# Reshaping a nanobody's contacts with a copper-transporting ATPase domain

The target is a copper-transporting ATPase; the sequence used may be just one of its domains.

Target sequence: MSERTLQVNGMTCEGCEASVSRILAAINGVEEVRASAPAGTVTVELSEDVPDEMLRAAVEGAGFSVAGD

Starting nanobody, numbered sequentially from its first residue: QVKLEESGGGLVQAGGSLRLSCAASERLSDYFFMAWFRQAPGAEREFVAVIIWRNGKTYYADSVKGRFTISRDNAKVTVYLQMNNLKREDTAVYFCAVFPIFEEYDTLYGSEYWGQGTQVTVSS

Predicted structure:
Amino acid sequence: MSERTLQVNGMTCEGCEASVSRILAAINGVEEVRASAPAGTVTVELSEDVPDEMLRAAVEGAGFSVAGD
Amino acid sequence: QVKLEESGGGLVQAGGSLRLSCAASERLSDYFFMAWFRQAPGAEREFVAVIIWRNGKTYYADSVKGRFTISRDNAKVTVYLQMNNLKREDTAVYFCAVFPIFEEYDTLYGSEYWGQGTQVTVSS
Repeated sequence: MSERTLQVNGMTCEGCEASVSRILAAINGVEEVRASAPAGTVTVELSEDVPDEMLRAAVEGAGFSVAGD
Repeated sequence: QVKLEESGGGLVQAGGSLRLSCAASERLSDYFFMAWFRQAPGAEREFVAVIIWRNGKTYYADSVKGRFTISRDNAKVTVYLQMNNLKREDTAVYFCAVFPIFEEYDTLYGSEYWGQGTQVTVSS
């Protein structure tokens, strides 16, 4: 298992944390998700090598943005 | 279920170009993304490119940046992969996939849907 943290802008509410978590957890290879709107971070635990691009696409497709590259 | 149909593969000489197409059988909401992956013989499937449907933003694997372009036809739920300056290491079966994002907009949420793949062979 590996861990990866994304800097995510646009999580302005409690429901946003739950939404981001459900979106990422649906991707094959993502086991657990921890989102923090106050910190602007989302941490994922991965059981396989999930491309960063897929994680970013899910977050951005939901209407949030990922800081940096 | 969403069915994906890839086309456009074939045999091409190194330095050549191909354009792959992938059409989805159903209209989805705008809350999905589509991607291309490839798998060479004896290797694991690897990411190639992704396009976010709602805004058209794209991301690429480093190995294909500057040579491959993913694009879409918004009206048809069809994604394309333009592959230029092809190399022998690009030889693989190319798969397209669709990833619905929100359950409240798509009954297909929570599943990944994959095509059967199209063979691309680059000769030297």

Every structure and every outcome below was computed, by predicting the complex and judging its interface, and none was measured in the laboratory.

## The CDR1 loop

The first mutant carried Tyr31→Pro. Tyr31 sits in the binder's CDR1, where it made only marginal contact with the target's Gly61. Binding was evaluated for this substitution, which was predicted to help. Pro31 itself had no steady contact with the target, but the binder settled into a shifted pose. Binder Phe32 now reached target Ile23 and Gly61, and binder Phe37 reached target Pro51. In exchange, binder Phe47 and Phe99 let go of target Met54, and binder Ile101 let go of target Ile23. Proline is more rigid than tyrosine, so the benefit may have come from how the loop was held rather than from a new contact. Pro31 was carried forward into the template.

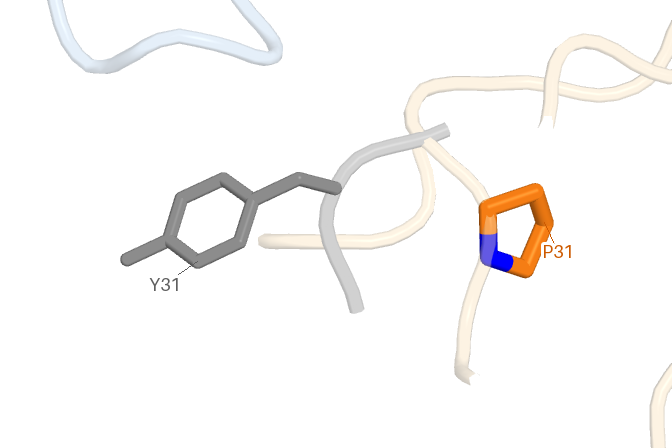
Close-up of Tyr31→Pro, with the old binder laid onto the new pose, the old side chain in gray and the new one in orange; no target residue is close enough to be drawn. Only one of the repeated predictions is pictured each time, with dashes for its possible hydrogen bonds; some don't hold up in repeat predictions, and the text doesn't count them.

## CDR3, with a neighbor in CDR2

The next mutant combined Arg54→Lys + Phe99→Thr. In CDR2, the side chain of Arg54 hydrogen-bonded to the backbone of target Glu60 and lay against target Gly63. In CDR3, Phe99 in its new pose covered target Ile23, Ala26 and Ile27. Taken together, the two substitutions may well bind the target far less tightly than the template, according to the prediction. The model could not place either new side chain reliably, so there were no new contacts to interpret. One plausible factor is that threonine, smaller and more polar than phenylalanine, is a poor cover for a greasy patch, but the pair does not show which substitution did the harm. The template stayed as it was.

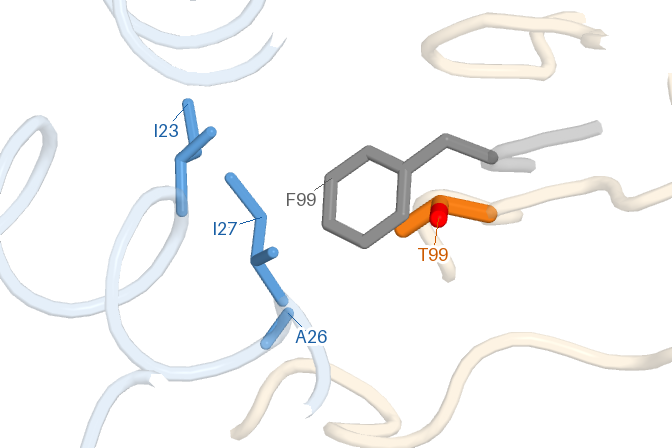
Close-up of Phe99→Thr, with target residues Ile23, Ala26 and Ile27.

Pro100→Ile + Thr107→Leu came next, both in CDR3. Neither original residue had a steady contact with the target. The pair was flagged as probably tighter than the template, again a prediction. Leu107 now lay against target Gly15, while Ile100 still touched nothing steadily. Nearby, binder Ile101 regained target Ile23 and rested against target Gly61 and Ala62. Binder Phe32 gave up Ile23 and Gly61, and binder Arg54 gave up Gly63. Leucine's larger hydrophobic side chain probably helped CDR3 cover more of the target, though the contribution of Ile100 cannot be separated out. Both substitutions joined the template.

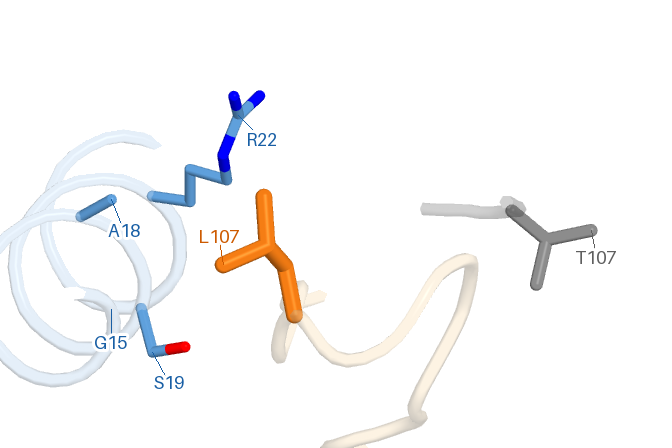
Close-up of Thr107→Leu, with the old binder laid onto the new pose and target residues Gly15, Ala18, Ser19 and Arg22.

## Where CDR1 meets CDR3

The following mutant paired Phe33→Tyr + Tyr109→Trp. Phe33, in CDR1, was in contact with target Met54, Ala57 and Ala58; Tyr109, in CDR3, lay against target Arg22. In the modelled complex, this mutant bound less favorably than the template. Tyr33 kept the two alanines but lost Met54, and Trp109 stayed on Arg22. Binder Phe99 moved away from target Ile23, Ala26 and Ile27 and onto Met54, which binder Val50 also reached. Tyrosine's added hydroxyl may sit poorly against such a nonpolar surface, but the two substitutions were not tested apart. Phe33 and Tyr109 were kept.

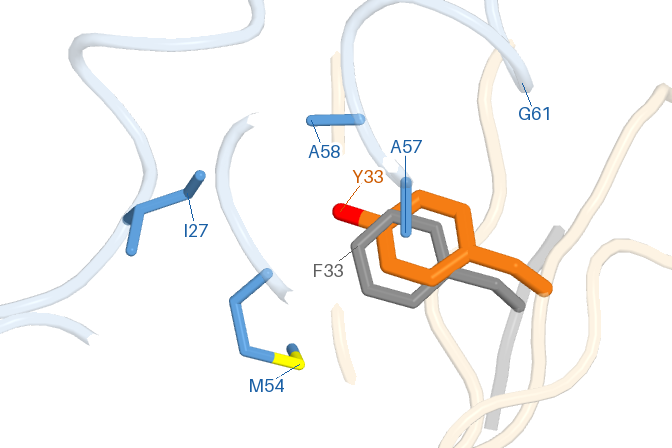
Close-up of Phe33→Tyr, with target residues Ile27, Met54, Ala57, Ala58 and Gly61.

Phe99→Leu was then tried alone. Phe99 still covered target Ile23, Ala26 and Ile27 in the template. With leucine there, the binder was expected to bind less tightly. Leu99 held on to Ala26 and Ile27 but lost Ile23. Further along CDR3, binder Leu107 came away from target Gly15, and the backbone of binder Leu108 lost its hydrogen bond to target Ser19. The smaller side chain probably covered less of the patch in this setting. Phe99 remained in the template.

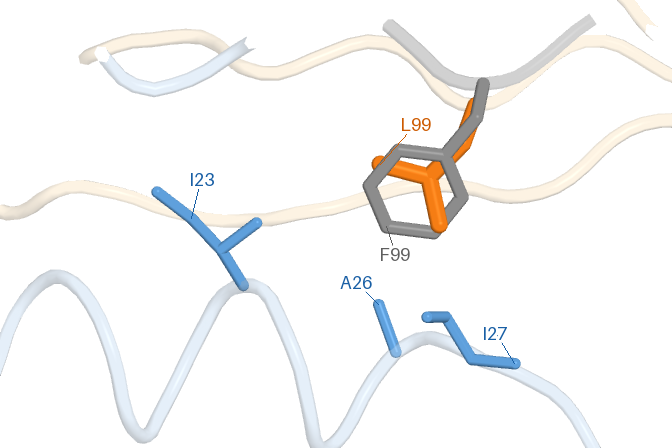
Close-up of Phe99→Leu, with target residues Ile23, Ala26 and Ile27.

Phe33→Ile + Glu112→Leu followed. Phe33 was touching target Met54, Ala57 and Ala58, and the side chain of Glu112, in CDR3, hydrogen-bonded to the backbone of target Asn28. Binding was evaluated for the pair, which was predicted to help. Ile33 kept Ala57 and Ala58 without Met54, while Leu112 gave up the hydrogen bond and only grazed target Ala26 and Asn28. Around them, binder Val50 reached Met54, binder Tyr59 reached Ala57 and binder Phe99 reached Ala58. A compact hydrophobic residue at 33 may leave its neighbors room to close in, but the gain belongs to the pair. Both substitutions were carried forward.

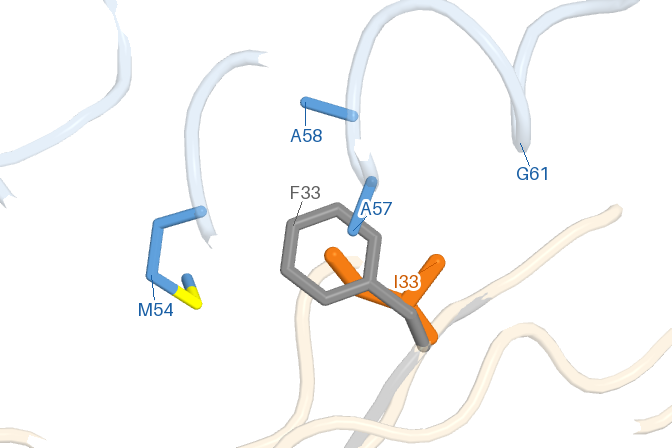
Close-up of Phe33→Ile, with target residues Met54, Ala57, Ala58 and Gly61.

The next mutant changed one CDR1 residue, Ala35→His. Ala35 made only slight contact with target Met54. On its own, this mutant may well bind the target much less tightly than the template, by the same kind of prediction. His35 did make fuller contact with Met54, but binder Val50 lost that same methionine and binder Leu107 lost target Gly15. A likely reading is that the bulkier, more polar histidine crowded its surroundings, costing more than its own contact gave back. Ala35 stayed.

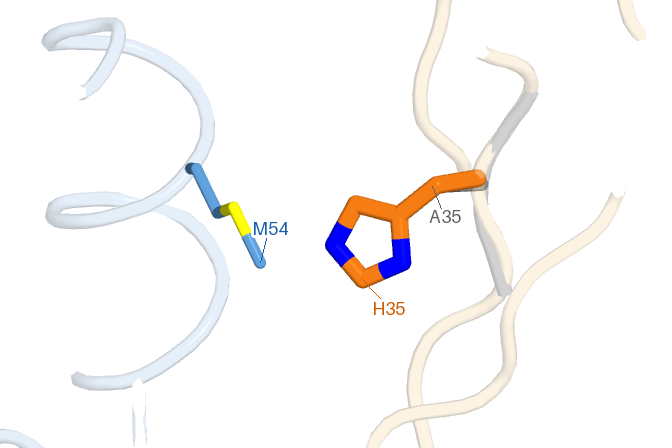
Close-up of Ala35→His, with target residue Met54.

## The CDR2 side, facing Glu60

Pro31→Thr + Tyr59→Val came next. Pro31 was lightly touching target Gly61. Tyr59, in CDR2, lay across target Glu53, Arg56, Ala57 and Glu60 and hydrogen-bonded to Glu60. The pair was flagged as probably far looser than the template, in computed terms. Thr31 still only skimmed Gly61, and Val59 kept Glu53 alone. Binder Phe37, Phe47 and Val50 all left target Met54. CDR3 shifted too: binder Phe99 met Met54, binder Leu107 met target Arg22, and the backbone of binder Leu108 hydrogen-bonded to Arg22. Valine cannot replace tyrosine's hydrogen bond or its broad aromatic surface, a probable part of the loss, although Thr31 was changed at the same time. Neither substitution was kept.

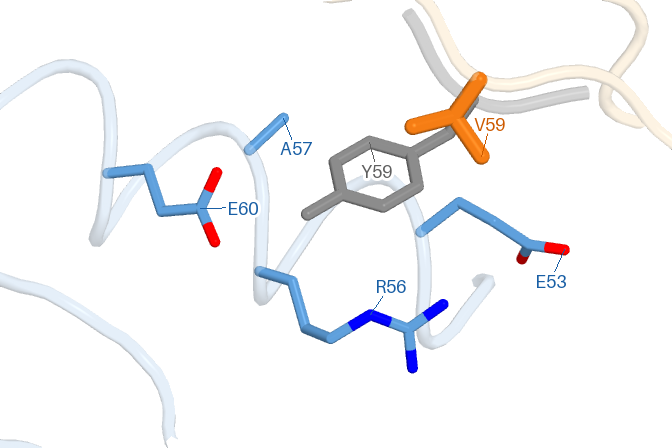
Close-up of Tyr59→Val, with target residues Glu53, Arg56, Ala57 and Glu60.

Arg54→Asn tested the neighboring part of CDR2. The side chain of Arg54 was hydrogen-bonded to the backbone of target Glu60. In the modelled complex, the mutant bound about as favorably as the template. Asn54 had no steady contact with the target, so the lost hydrogen bond seems to have been worth little here. The template kept Arg54.

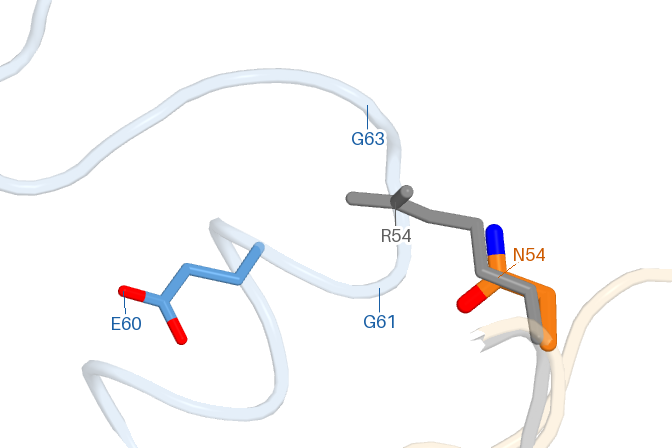
Close-up of Arg54→Asn, with target residues Glu60, Gly61 and Gly63.

## The hydrophobic patch

Ile33→Val + Ile101→Met changed two hydrophobic residues for two others. Ile33 touched target Ala57 and Ala58; Ile101, in CDR3, touched target Ile23, Gly61 and Ala62. With both substitutions, the binder was expected to bind much less tightly. Val33, the smaller side chain, kept only Ala57. Met101 kept all its contacts and added Ala58, while binder Leu107 lost target Gly15. These modest changes do not fully explain so large a predicted drop, and the pair leaves the blame unassigned. Both isoleucines stayed.

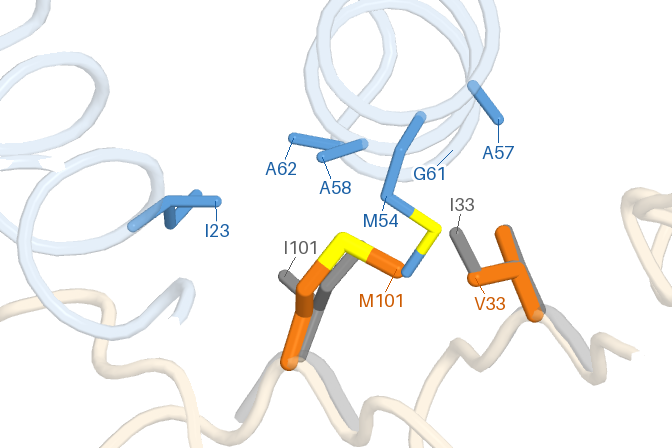
Close-up of Ile33→Val and Ile101→Met, with target residues Ile23, Met54, Ala57, Ala58, Gly61 and Ala62.

Next came Ile52→Ser + Leu112→Thr. Ile52, in CDR2, was nestled against target Ala57 and Glu60, while Leu112 made slight contact with target Ala26 and Asn28. Binding was evaluated for this pair, which was predicted to hurt badly. No dependable placement emerged for either new residue. Both substitutions swap a hydrophobic side chain for a smaller, polar one, which probably weakened the interface, but their effects cannot be divided. The template was unchanged.

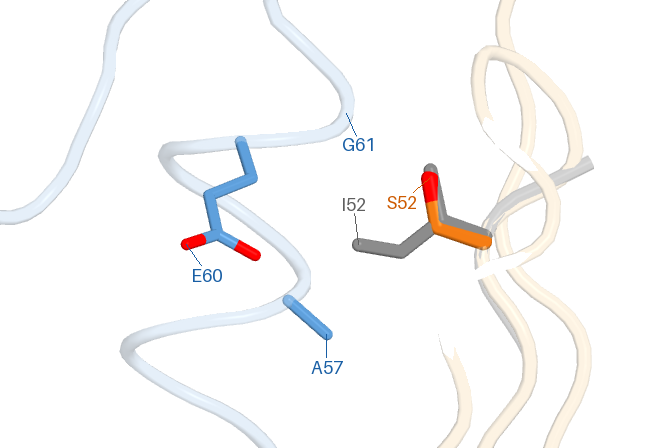
Close-up of Ile52→Ser, with the mutant laid onto the earlier design's pose and target residues Ala57, Glu60 and Gly61.

Ile52→Ala then examined that CDR2 position by itself, with Ile52 again lying against target Ala57 and Glu60. Alone, this substitution may well leave the binder far looser than the template, the prediction suggested. Ala52 only grazed Ala57, Glu60 and Gly61, and binder Tyr59 lost its hydrogen bond to Glu60. Alanine is hydrophobic but small, so the missing bulk is the likely problem. Ile52 was retained.

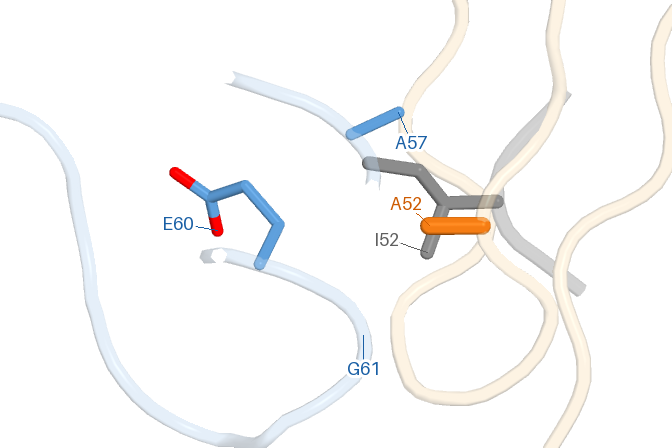
Close-up of Ile52→Ala, with target residues Ala57, Glu60 and Gly61.

## Residue 99 and the surrounding loops

Phe99→Leu was tried again, now on a template carrying Ile33 and Leu112. Here Phe99 touched target Ile23, Ala26, Ile27 and Ala58. The mutant was flagged as probably tighter than the template, a computed judgment opposite to the one made earlier. Leu99 kept Ile27 and Ala58 and lost the other two, so the contacts alone do not explain the gain. The smaller side chain may suit the changed surroundings better, but whether Ile33 or Leu112 made the difference was not isolated. Leu99 entered the template.

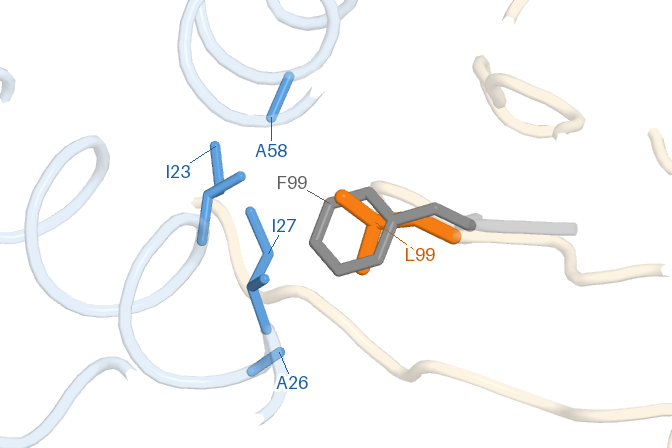
Close-up of Phe99→Leu, with target residues Ile23, Ala26, Ile27 and Ala58.

Arg54→Ser returned to the CDR2 arginine, whose side chain still hydrogen-bonded to the backbone of target Glu60. In the modelled complex, this mutant bound about as favorably as the template. Ser54 had no steady contact, while binder Ile33 picked up target Met54. As with asparagine, losing the hydrogen bond appeared to cost little. Arg54 stayed.

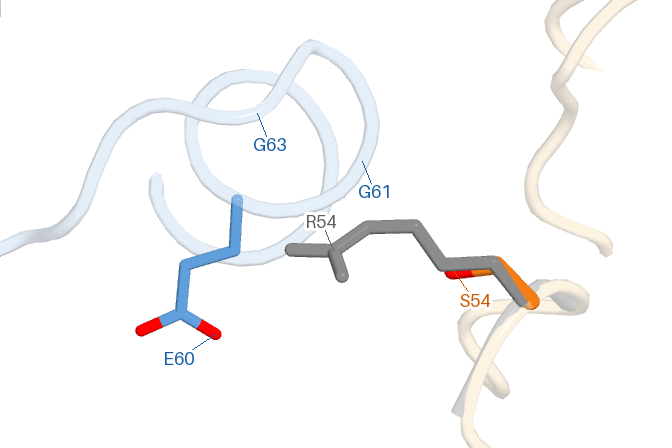
Close-up of Arg54→Ser, with target residues Glu60, Gly61 and Gly63.

Asp106→Gly removed a charged CDR3 side chain that had no steady contact with the target. With glycine there, the binder was expected to bind just as tightly. Gly106 touched nothing steadily either, consistent with a position outside the direct interface. Asp106 was kept.

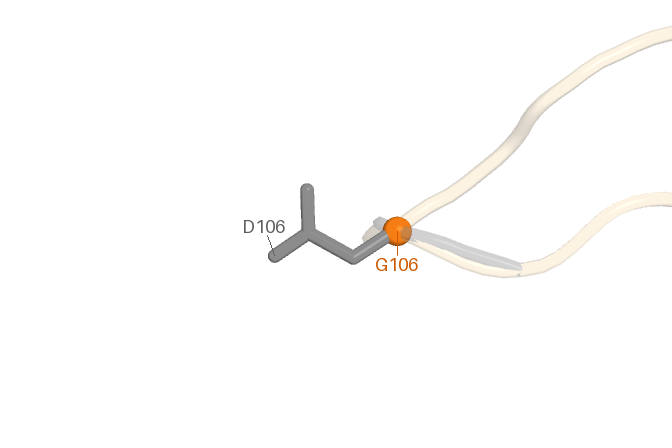
Close-up of Asp106→Gly; no target residue is close enough to be drawn.

Ser29→Asp placed a negative charge in CDR1, at a residue with no steady target contact. Binding was evaluated for this mutant, and the prediction was neither help nor harm. Asp29 remained clear of the target, though binder Ile33 gained Met54. The added charge probably lay too far from the target to matter much. Ser29 stayed in place.

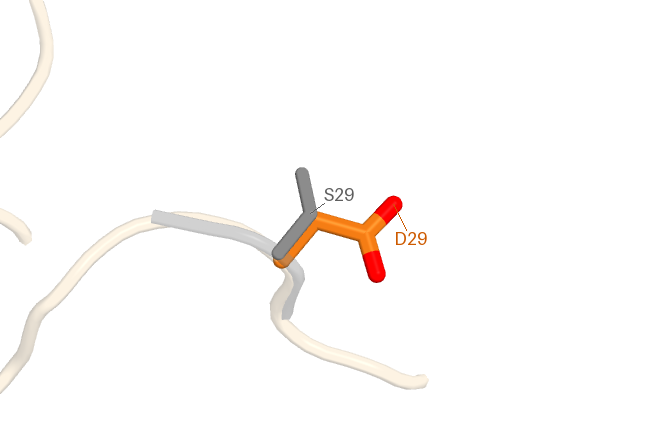
Close-up of Ser29→Asp; no target residue is close enough to be drawn.

Tyr59→Val was then tested without any change at position 31. Tyr59 spanned target Glu53, Arg56, Ala57 and Glu60 and hydrogen-bonded to Glu60. Taken alone, this substitution may well make binding much weaker than the template's, as predicted. Val59 touched only Glu53. Binder Phe47 lost Met54, and binder Val50 lost both Glu53 and Met54, while binder Ile33 gained Met54. The loss of tyrosine's aromatic surface and hydrogen bond is the likely cause, this time with no second substitution to confuse the picture. Tyr59 remained.

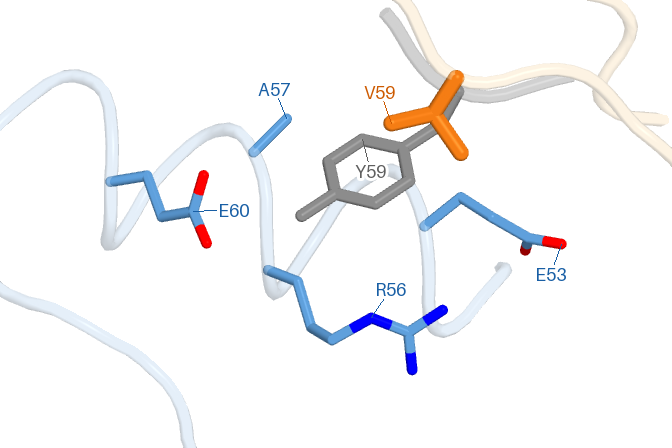
Close-up of Tyr59→Val, with target residues Glu53, Arg56, Ala57 and Glu60.

The best design overall was therefore the template that had taken up Leu99. It differs from the starting nanobody by Tyr31→Pro, Phe33→Ile, Phe99→Leu, Pro100→Ile, Thr107→Leu and Glu112→Leu, and its predicted binding is far better than the start's.

Final nanobody sequence: QVKLEESGGGLVQAGGSLRLSCAASERLSDPFIMAWFRQAPGAEREFVAVIIWRNGKTYYADSVKGRFTISRDNAKVTVYLQMNNLKREDTAVYFCAVLIIFEEYDLLYGSLYWGQGTQVTVSS

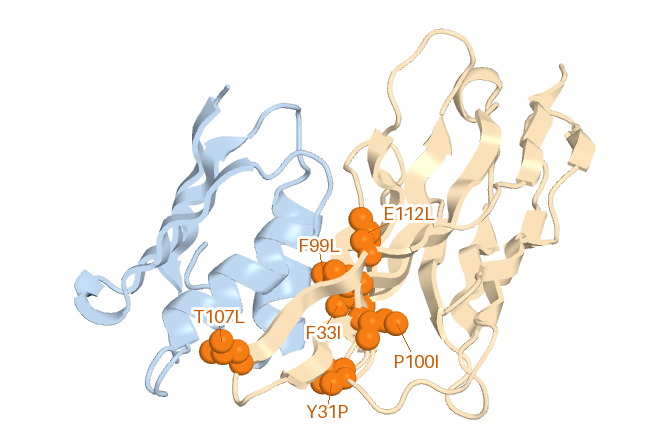
The whole final complex, with the target in pale blue, the binder in pale orange and the side chains that differ from the start as orange spheres.

## What this target wants from a binder

The predictions favor a hydrophobic binder surface over the target's Ile23, Ile27, Met54, Ala57 and Ala58, joined to a more polar edge at Glu60. In CDR2, position 52 needs isoleucine's bulk: alanine alone was heavily penalized. Position 59 needs tyrosine, which combines aromatic surface with a hydrogen bond to Glu60; valine failed with and without a partner substitution. Binder Lys57 forms a salt bridge with Glu60, a sensible match of charges, but it was never varied.

In CDR1, proline is favored at 31, and a small alanine at 35 is safer than histidine. Isoleucine looks suitable at 33, though every change there came with another. In CDR3, leucine at 107 and 112 fits the favored designs, again with shared credit, and Ile101 is best left alone until methionine is tested by itself. Position 99 calls for a hydrophobic residue chosen to suit its neighbors, since leucine lost in one setting and won in another.

Positions 29, 54 and 106 look tolerant of the changes tried singly, so they are reasonable places to adjust other properties. What the predictions advise against is trimming Ile52 or Tyr59, or crowding position 35. They also suggest retesting a substitution once its surroundings have changed.